# Designing a nanobody against enoyl-CoA hydratase

This site on enoyl-CoA hydratase poses a problem of mixed chemistry. Its loops and helices present several arginines, interspersed with acidic side chains, prolines and a few hydrophobic residues. A binder has to accommodate these charges while fitting the nonpolar surface between them.

Target sequence: MTDPVLVQVDDRLMIITINRPEVRNAIDSAVSYGVCAAVDELDARADLRVGILTGAGGTFCSGMDLKAFLRGESTRVKHRGLMGIARTPTDKPLIAAVEGYALAGGFEAALACDLVVAARDAVFGLPEARRGLAAAAGGLIRLPRLIPQRVAMEMALTGDPVDARCLHAHGLVNRVTEPGGALAEATRLARRIIDNAPLSVAASKQVILQQRDWSTEESFARQDEITSTVLASDDAKEGARAFAEKREPKWTGR

Starting nanobody (VHH): QVQLQESGGGLVQAGGSLRLSCAASGILVSSSPVAWYRQTPGKQRERIAIIRKDGSISYVDSVKGRFTISRDDAKNTMYLQMNSLIPEDTAVYYCNLDNLLDGLLLTFWGRGTQVTVSS

Co-folded model of the target and the binder:
Amino acid sequence: MTDPVLVQVDDRLMIITINRPEVRNAIDSAVSYGVCAAVDELDARADLRVGILTGAGGTFCSGMDLKAFLRGESTRVKHRGLMGIARTPTDKPLIAAVEGYALAGGFEAALACDLVVAARDAVFGLPEARRGLAAAAGGLIRLPRLIPQRVAMEMALTGDPVDARCLHAHGLVNRVTEPGGALAEATRLARRIIDNAPLSVAASKQVILQQRDWSTEESFARQDEITSTVLASDDAKEGARAFAEKREPKWTGR
Amino acid sequence: QVQLQESGGGLVQAGGSLRLSCAASGILVSSSPVAWYRQTPGKQRERIAIIRKDGSISYVDSVKGRFTISRDDAKNTMYLQMNSLIPEDTAVYYCNLDNLLDGLLLTFWGRGTQVTVSS
Repeated sequence: MTDPVLVQVDDRLMIITINRPEVRNAIDSAVSYGVCAAVDELDARADLRVGILTGAGGTFCSGMDLKAFLRGESTRVKHRGLMGIARTPTDKPLIAAVEGYALAGGFEAALACDLVVAARDAVFGLPEARRGLAAAAGGLIRLPRLIPQRVAMEMALTGDPVDARCLHAHGLVNRVTEPGGALAEATRLARRIIDNAPLSVAASKQVILQQRDWSTEESFARQDEITSTVLASDDAKEGARAFAEKREPKWTGR
Repeated sequence: QVQLQESGGGLVQAGGSLRLSCAASGILVSSSPVAWYRQTPGKQRERIAIIRKDGSISYVDSVKGRFTISRDDAKNTMYLQMNSLIPEDTAVYYCNLDNLLDGLLLTFWGRGTQVTVSS
């Protein structure tokens, strides 16, 4: 018996693996709730700092499991949406490590992550229009925020896929690797984040995600509400102290 | 209708060789990534070799240098040449072909062929 979602912890890193390779990691309810449980654990555990979402068997995620959908299974985790990440961001950073295909709901899961590392030949798309469906897990919201709107429009309206190099050129994919290298590079990127103060990382993510909704007049006041708690933290004092003492800081997350 | 049919499995002594074939109908092996997987009882199906769409080939470490994936477009058939077989290679071997049709990823599997390597 094989779990549809695997969780591996390596020091401060959680690796979340969608594990239905025979169906190219298509999303059924077990996958969606399994990822949701994993990211809840990531956010709850003080010893964890960063998550990586990836797929087993050489592909990330091909989208909704159509057989499960036709049986009436829901991939929506209550108000949190697909995988518990589509409508509700995690507090801690989440990196998508993409091999093979990230299509439809699979692409939407990658778009719900904060960073994307992809093999150069990885294929991305929102093909829902070809099937009389619509991307309902945030793809139509996030994609035009991350790449030029005309590129996002073409992808969504035609359903045509693009590769990782195209999305890297537009800034959606942070790192491009040789095939098979996405998880290793995502791990290296995660370690760069883990070296930083966790409250600072979380606050930075929160401001970046929320600022588009703030008016120009309110922007700095709303930013200050988030960042002032970081500046008052024990870690802010440790960071200043470690710098003055010419040593490495020891982050507590407080 | 797409069908994949494996052949060439069987019993072989350690150190021996086998060539697995997978004949495709209803789809061209030249138009899609093609792969071989294997599965032992109680374990997850493992991809052991792939020819990607851009022609690049990869193997898992446990078979590198011993196994060779290839395809013959004229016969619409993919192959796995397995040399220097060891008992750990005992498994059901599956051929696999993915096709991106109208944005939907269609994944096709053969029924599998048993390979048994005796010590």

Residues are numbered sequentially along each chain, not by an antibody scheme. All structures and effects on binding described here are computed, not measured in a laboratory.

At the start, the binder's Tyr37, Asn96, Asp98, Leu105 and Thr107 surround target Arg24. Binder Asp54 and Asp102 form salt bridges with target Arg120 and Arg130, respectively. Each candidate alters the best design so far, called the working design, and is compared with it.

## 1. L101D/L105A/T107N

Against the working design, the L101D/L105A/T107N variant is predicted to lose heavily on affinity. Binder Leu105 originally rests against target Arg24, Ser62 and Tyr101, Thr107 lies against Arg24, and Leu101 only grazes Arg131. The variant cannot be placed reliably on the target. Alanine would strip away much of the leucine's nonpolar surface, but none of these CDR3 changes can be blamed individually.

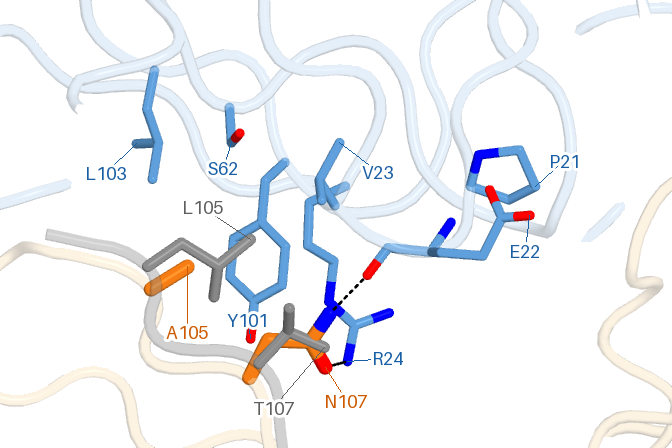
L105A and T107N near target Arg24, Ser62 and Tyr101, with old side chains in gray, new ones in orange and target residues in blue. The close-ups each come from a single predicted structure, whose polar contacts are dashed; a bond that most other predictions lack is treated as absent in the text.

## 2. L101D/G103R/T107W

The sequence containing L101D/G103R/T107W is predicted to bind far more loosely. The binder's Gly103 sits at the edge of contact with target Leu103, Pro127 and Arg130. Arginine there would add bulk and positive charge, while tryptophan at 107 could crowd target Arg24. With no dependable pose and L101D also present, the cause remains open.

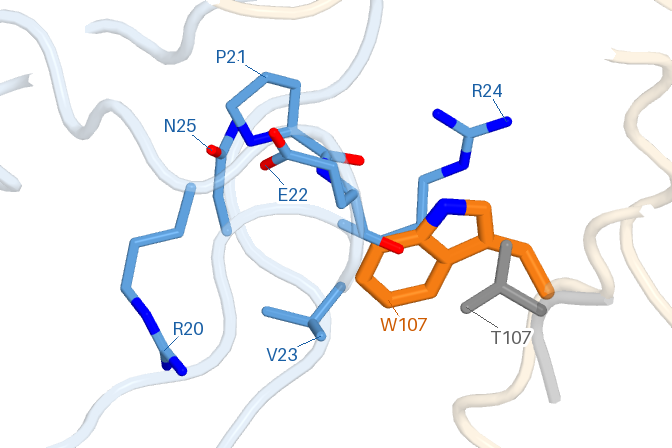
T107W laid onto the earlier design's pose, near target Glu22, Val23 and Arg24.

## 3. S58N

S58N seems to leave predicted affinity about intact. Neither serine nor asparagine at this CDR2 position makes a lasting contact with the target. A like-charge approach between binder Asp54 and target Asp121 disappears without evident benefit, and Ser58 stays.

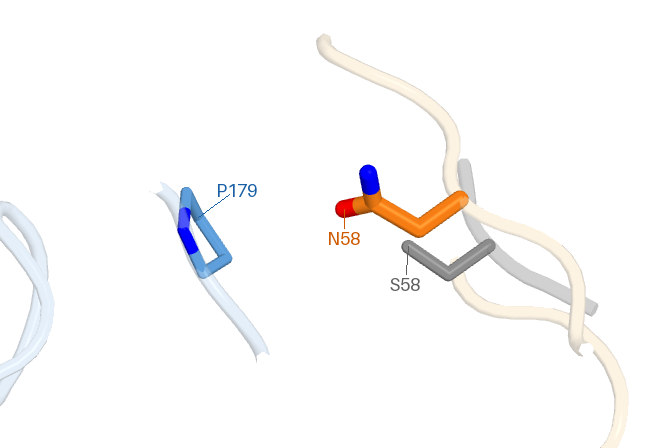
S58N with target Pro179.

## 4. D102P

The D102P variant loses badly on computed affinity. Binder Asp102 lies against target Arg130 and pairs with its charge, whereas the proline variant has no trustworthy pose. Proline removes the carboxylate and constrains the CDR3 backbone, and either effect could be responsible.

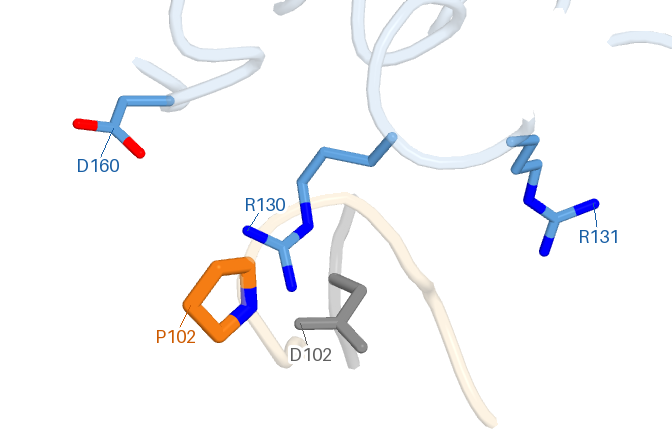
D102P near target Arg130, Arg131 and Asp160.

## 5. L105F

With L105F, the nanobody is expected to bind much more loosely. Binder Leu105 fits against target Arg24, Ser62 and Tyr101, but with phenylalanine the model finds no convincing way to dock. Both side chains are hydrophobic, so shape probably matters: a rigid, flat ring may not fit where a branched chain does.

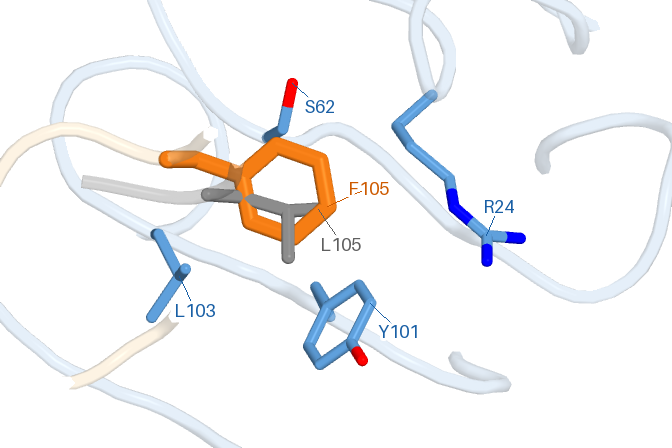
L105F among target Arg24, Ser62, Tyr101 and Leu103.

## 6. L101R

L101R seems to enhance predicted affinity and enters the working design. The binder's leucine only brushes target Arg131, and the arginine has no persistent partner. Elsewhere, binder Arg52 in CDR2 gains a salt bridge with target Asp121. Any benefit therefore appears indirect, perhaps through a shift in how the nanobody sits.

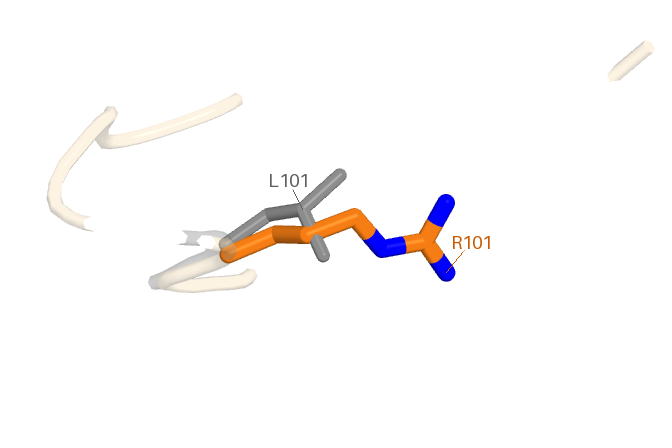
L101R, with no target residue close enough to be drawn.

## 7. T107P

Against the working design, the T107P variant roughly ties on predicted affinity. Proline rests against target Arg24 as threonine does, suggesting that the hydroxyl is dispensable. Binder Arg52 loses its salt bridge with target Asp121, and binder Leu100 its contact with target Pro161. The working design keeps Thr107.

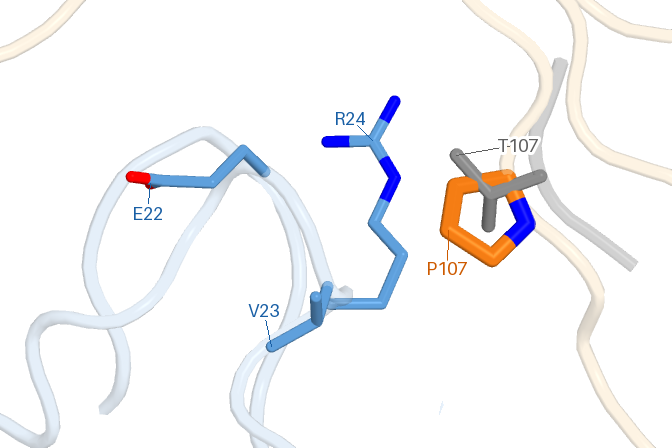
T107P beside target Glu22, Val23 and Arg24.

## 8. S31T

The sequence containing S31T binds with essentially unchanged tightness in the model. Neither residue at this CDR1 position engages the target consistently. Binder Gln44, Arg52 and Leu105 lose their links to target Thr2, Asp121 and Ser62, respectively, at no apparent cost. The change is not retained.

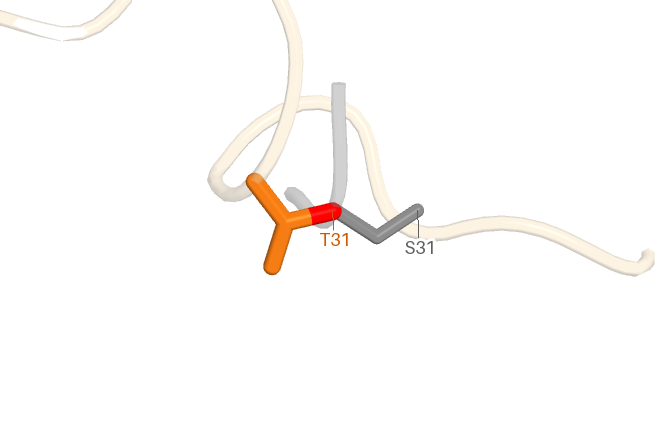
S31T, with no target residue near enough to show.

## 9. V29L/N99K/L104K

V29L/N99K/L104K appears to raise predicted affinity, and all three changes are carried forward. Binder positions 29 and 99 have no regular target contact before or after. Lys104 lies along target Arg131 as leucine did, plausibly using its hydrocarbon stem while holding its charge away. The contacts do not explain the gain, and no single change can take the credit.

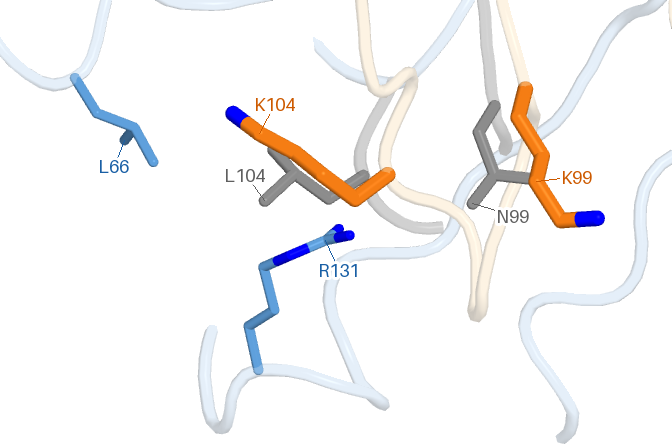
L104K and N99K, with target Leu66 and Arg131.

## 10. D102Q

The D102Q variant is computed to lose on affinity. Binder Gln102 still touches target Arg130, and its backbone forms a hydrogen bond to that residue, but the aspartate's salt bridge is gone. A neutral polar side chain seems an incomplete substitute for the acid.

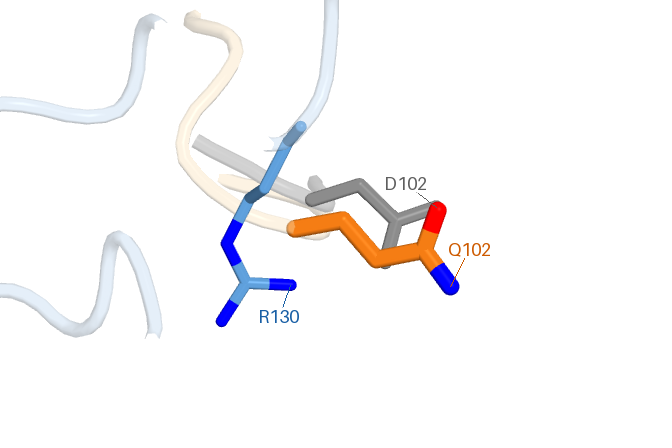
D102Q beside target Arg130.

## 11. L29V/S31T/K104D

The sequence containing L29V/S31T/K104D is predicted to bind far more loosely. Binder Asp104 replaces the lysine's packing against target Arg131 with a salt bridge, while positions 29 and 31 remain out of steady contact. The short aspartate may give up useful surface, although the CDR1 changes cannot be ruled out. A new charge pair does not guarantee a better design.

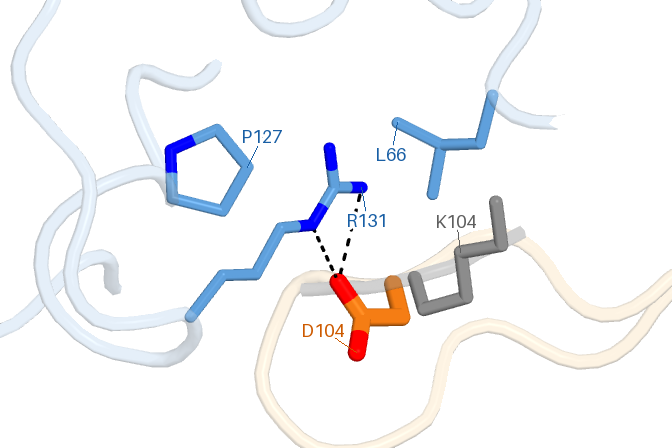
K104D near target Leu66, Pro127 and Arg131.

## 12. D102Y

D102Y seems to diminish predicted affinity sharply. Like glutamine, binder Tyr102 contacts target Arg130 and hydrogen-bonds to it through the backbone, with no salt bridge. Loss of the charge fits all three substitutions tried here. The ring's bulk may add a further penalty, though the contacts do not show why tyrosine fares worse than glutamine.

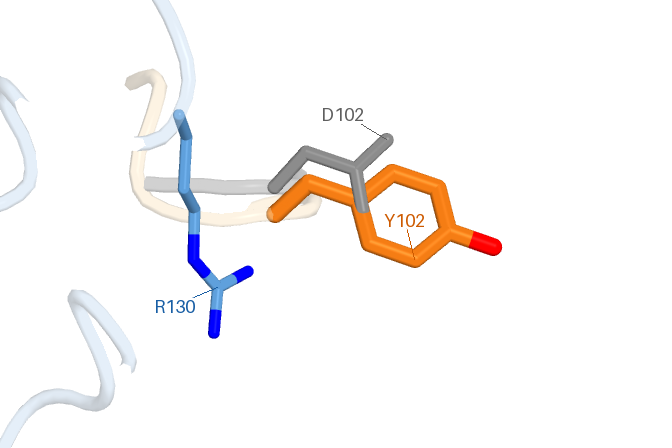
D102Y beside target Arg130.

## 13. N96E/D98Y/G103F

Against the working design, the N96E/D98Y/G103F variant falls far behind on predicted affinity. Binder Asn96 and Asp98 hold target Arg24 through a hydrogen bond and a salt bridge, respectively. The variant disturbs both and also puts a ring in place of Gly103, close to target Pro127, Arg130 and Arg131. No reliable complex emerges, and the three effects cannot be separated.

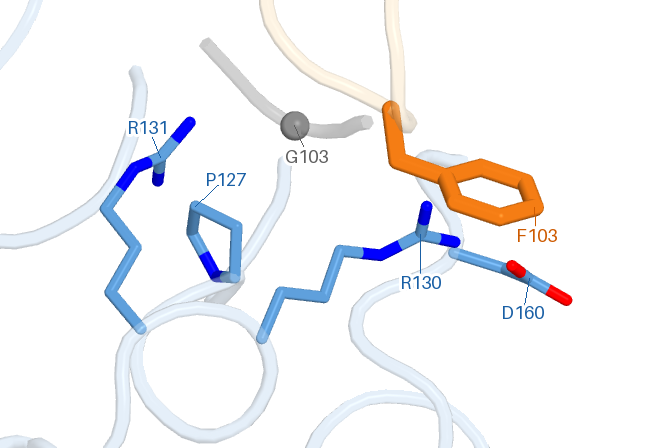
G103F laid onto the earlier design's pose, near target Pro127, Arg130 and Arg131.

## 14. T107D

With T107D, modelled binding is much looser. The binder's threonine rests on target Arg24, and an acid might seem a natural replacement, yet the variant has no well-defined pose. Arg24 already pairs with binder Asp98, and target Glu22 is nearby, so another negative charge may be unwelcome. Threonine and proline both offer nonpolar surface that aspartate largely lacks.

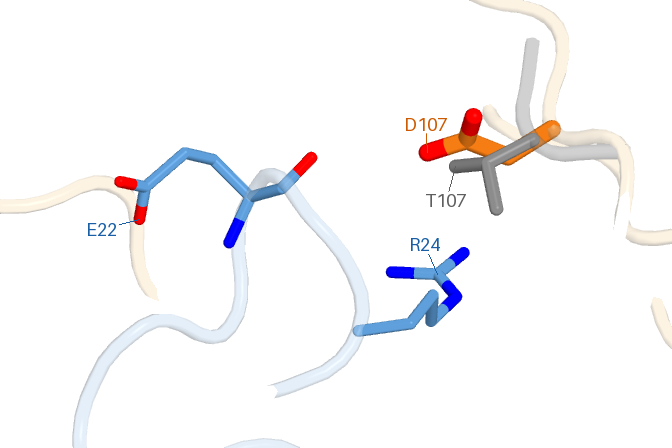
T107D near target Glu22 and Arg24.

## 15. D54Q/N96E/K104Q

D54Q/N96E/K104Q appears to reduce predicted affinity greatly. Binder Glu96 forms a salt bridge with target Arg24 in place of a hydrogen bond, and Gln104 adds a hydrogen bond to target Arg131. Binder Gln44 and Asp98 also gain contacts with target Asn19 and Tyr101. However, Gln54 hardly reaches target Arg120, and binder Asp102 loses its pairing with target Arg130. The lost salt bridges may outweigh the gains, but no change is isolated.

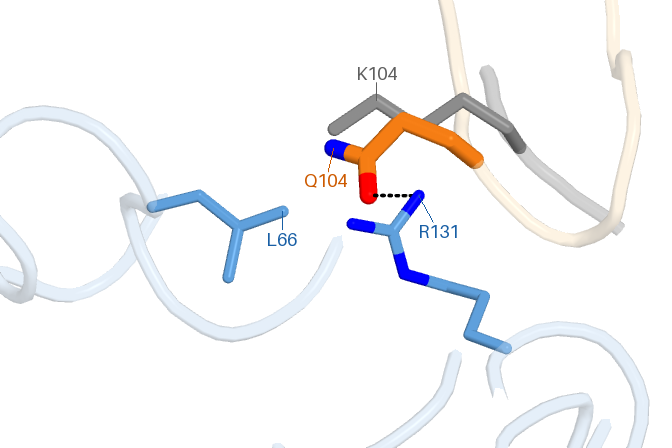
K104Q with target Leu66 and Arg131.

## 16. G103E

The G103E variant loses by a wide margin on computed affinity. Binder Gly103 skims target Leu103, Pro127, Arg130 and Arg131, whereas glutamate presses against Arg130 without forming a salt bridge. The loop may need glycine's small size or backbone freedom, consistent with the poor showing of the combinations containing arginine or phenylalanine here.

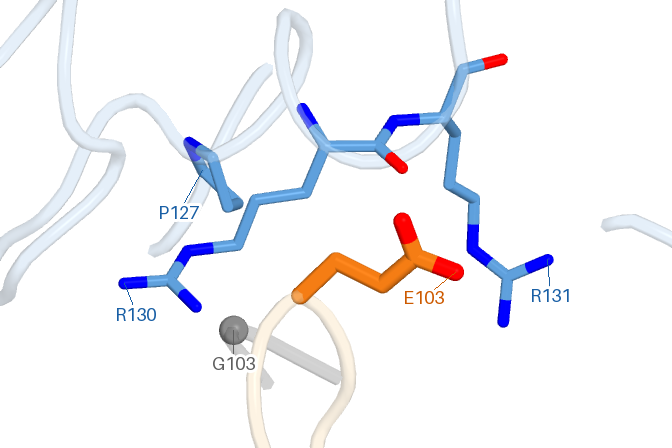
G103E near target Pro127, Arg130 and Arg131.

## 17. T107P

The sequence containing T107P is predicted to bind more tightly and becomes the working design. Proline again takes over threonine's contact with target Arg24, so the contacts offer no explanation. It may stiffen CDR3 in a suitable shape. The same change tied in candidate 7, before V29L/N99K/L104K was present, which suggests that its value depends on the surrounding sequence.

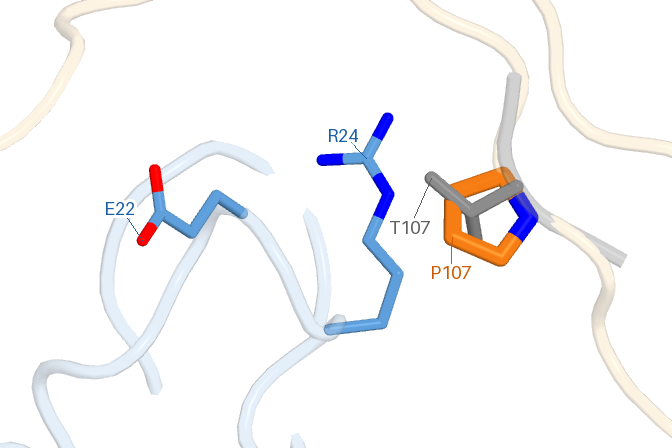
T107P beside target Glu22 and Arg24.

## The resulting design

The best design overall is candidate 17, which carries V29L/N99K/L101R/L104K/T107P. Its predicted binding is far better than that of the starting nanobody, and its interface is modelled with confidence.

Final sequence: QVQLQESGGGLVQAGGSLRLSCAASGILLSSSPVAWYRQTPGKQRERIAIIRKDGSISYVDSVKGRFTISRDDAKNTMYLQMNSLIPEDTAVYYCNLDKLRDGKLLPFWGRGTQVTVSS

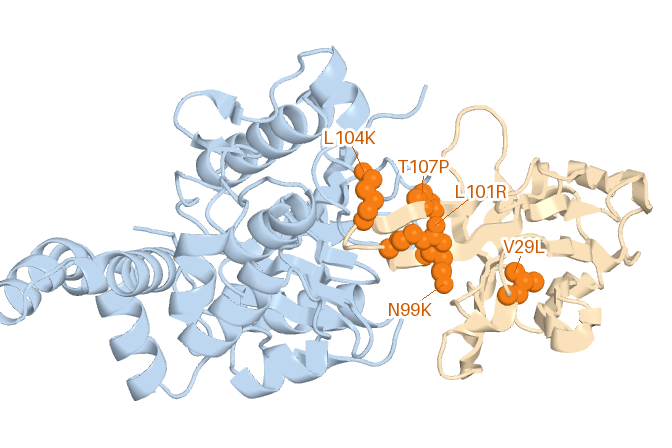
The whole final complex, with the target in pale blue, the binder in pale orange and side chains that differ from the start as orange spheres.

## What this target wants from a binder

The predictions favor an interface centered on target Arg24, with hydrogen bonds from binder Tyr37 and Asn96 and a salt bridge from Asp98. Compact nonpolar side chains complete it: leucine at 105, which also meets target Ser62 and Tyr101, and proline at 107. The binder's framework supports this patch through Gly42, Gln44, Arg45 and Trp109, which contact target Thr2, Asn19, Pro21 and Glu22. In CDR2, the best design pairs Arg52 with target Asp121 and Asp54 with target Arg120.

Near target Arg130 and Arg131, the predictions favor aspartate at binder position 102, glycine at 103 and a long side chain such as lysine at 104. Asp102 outperforms every replacement tried, although in the final model it makes a backbone hydrogen bond to Arg131 instead of the earlier salt bridge to Arg130. Arginine at 101 is also favored, despite having no steady partner.

The predictions argue against an aromatic ring at 105, loss of the acid at 102, and new acids at 103 or 107. Despite the site's many arginines, every candidate that introduces an acidic residue fares far worse in the model.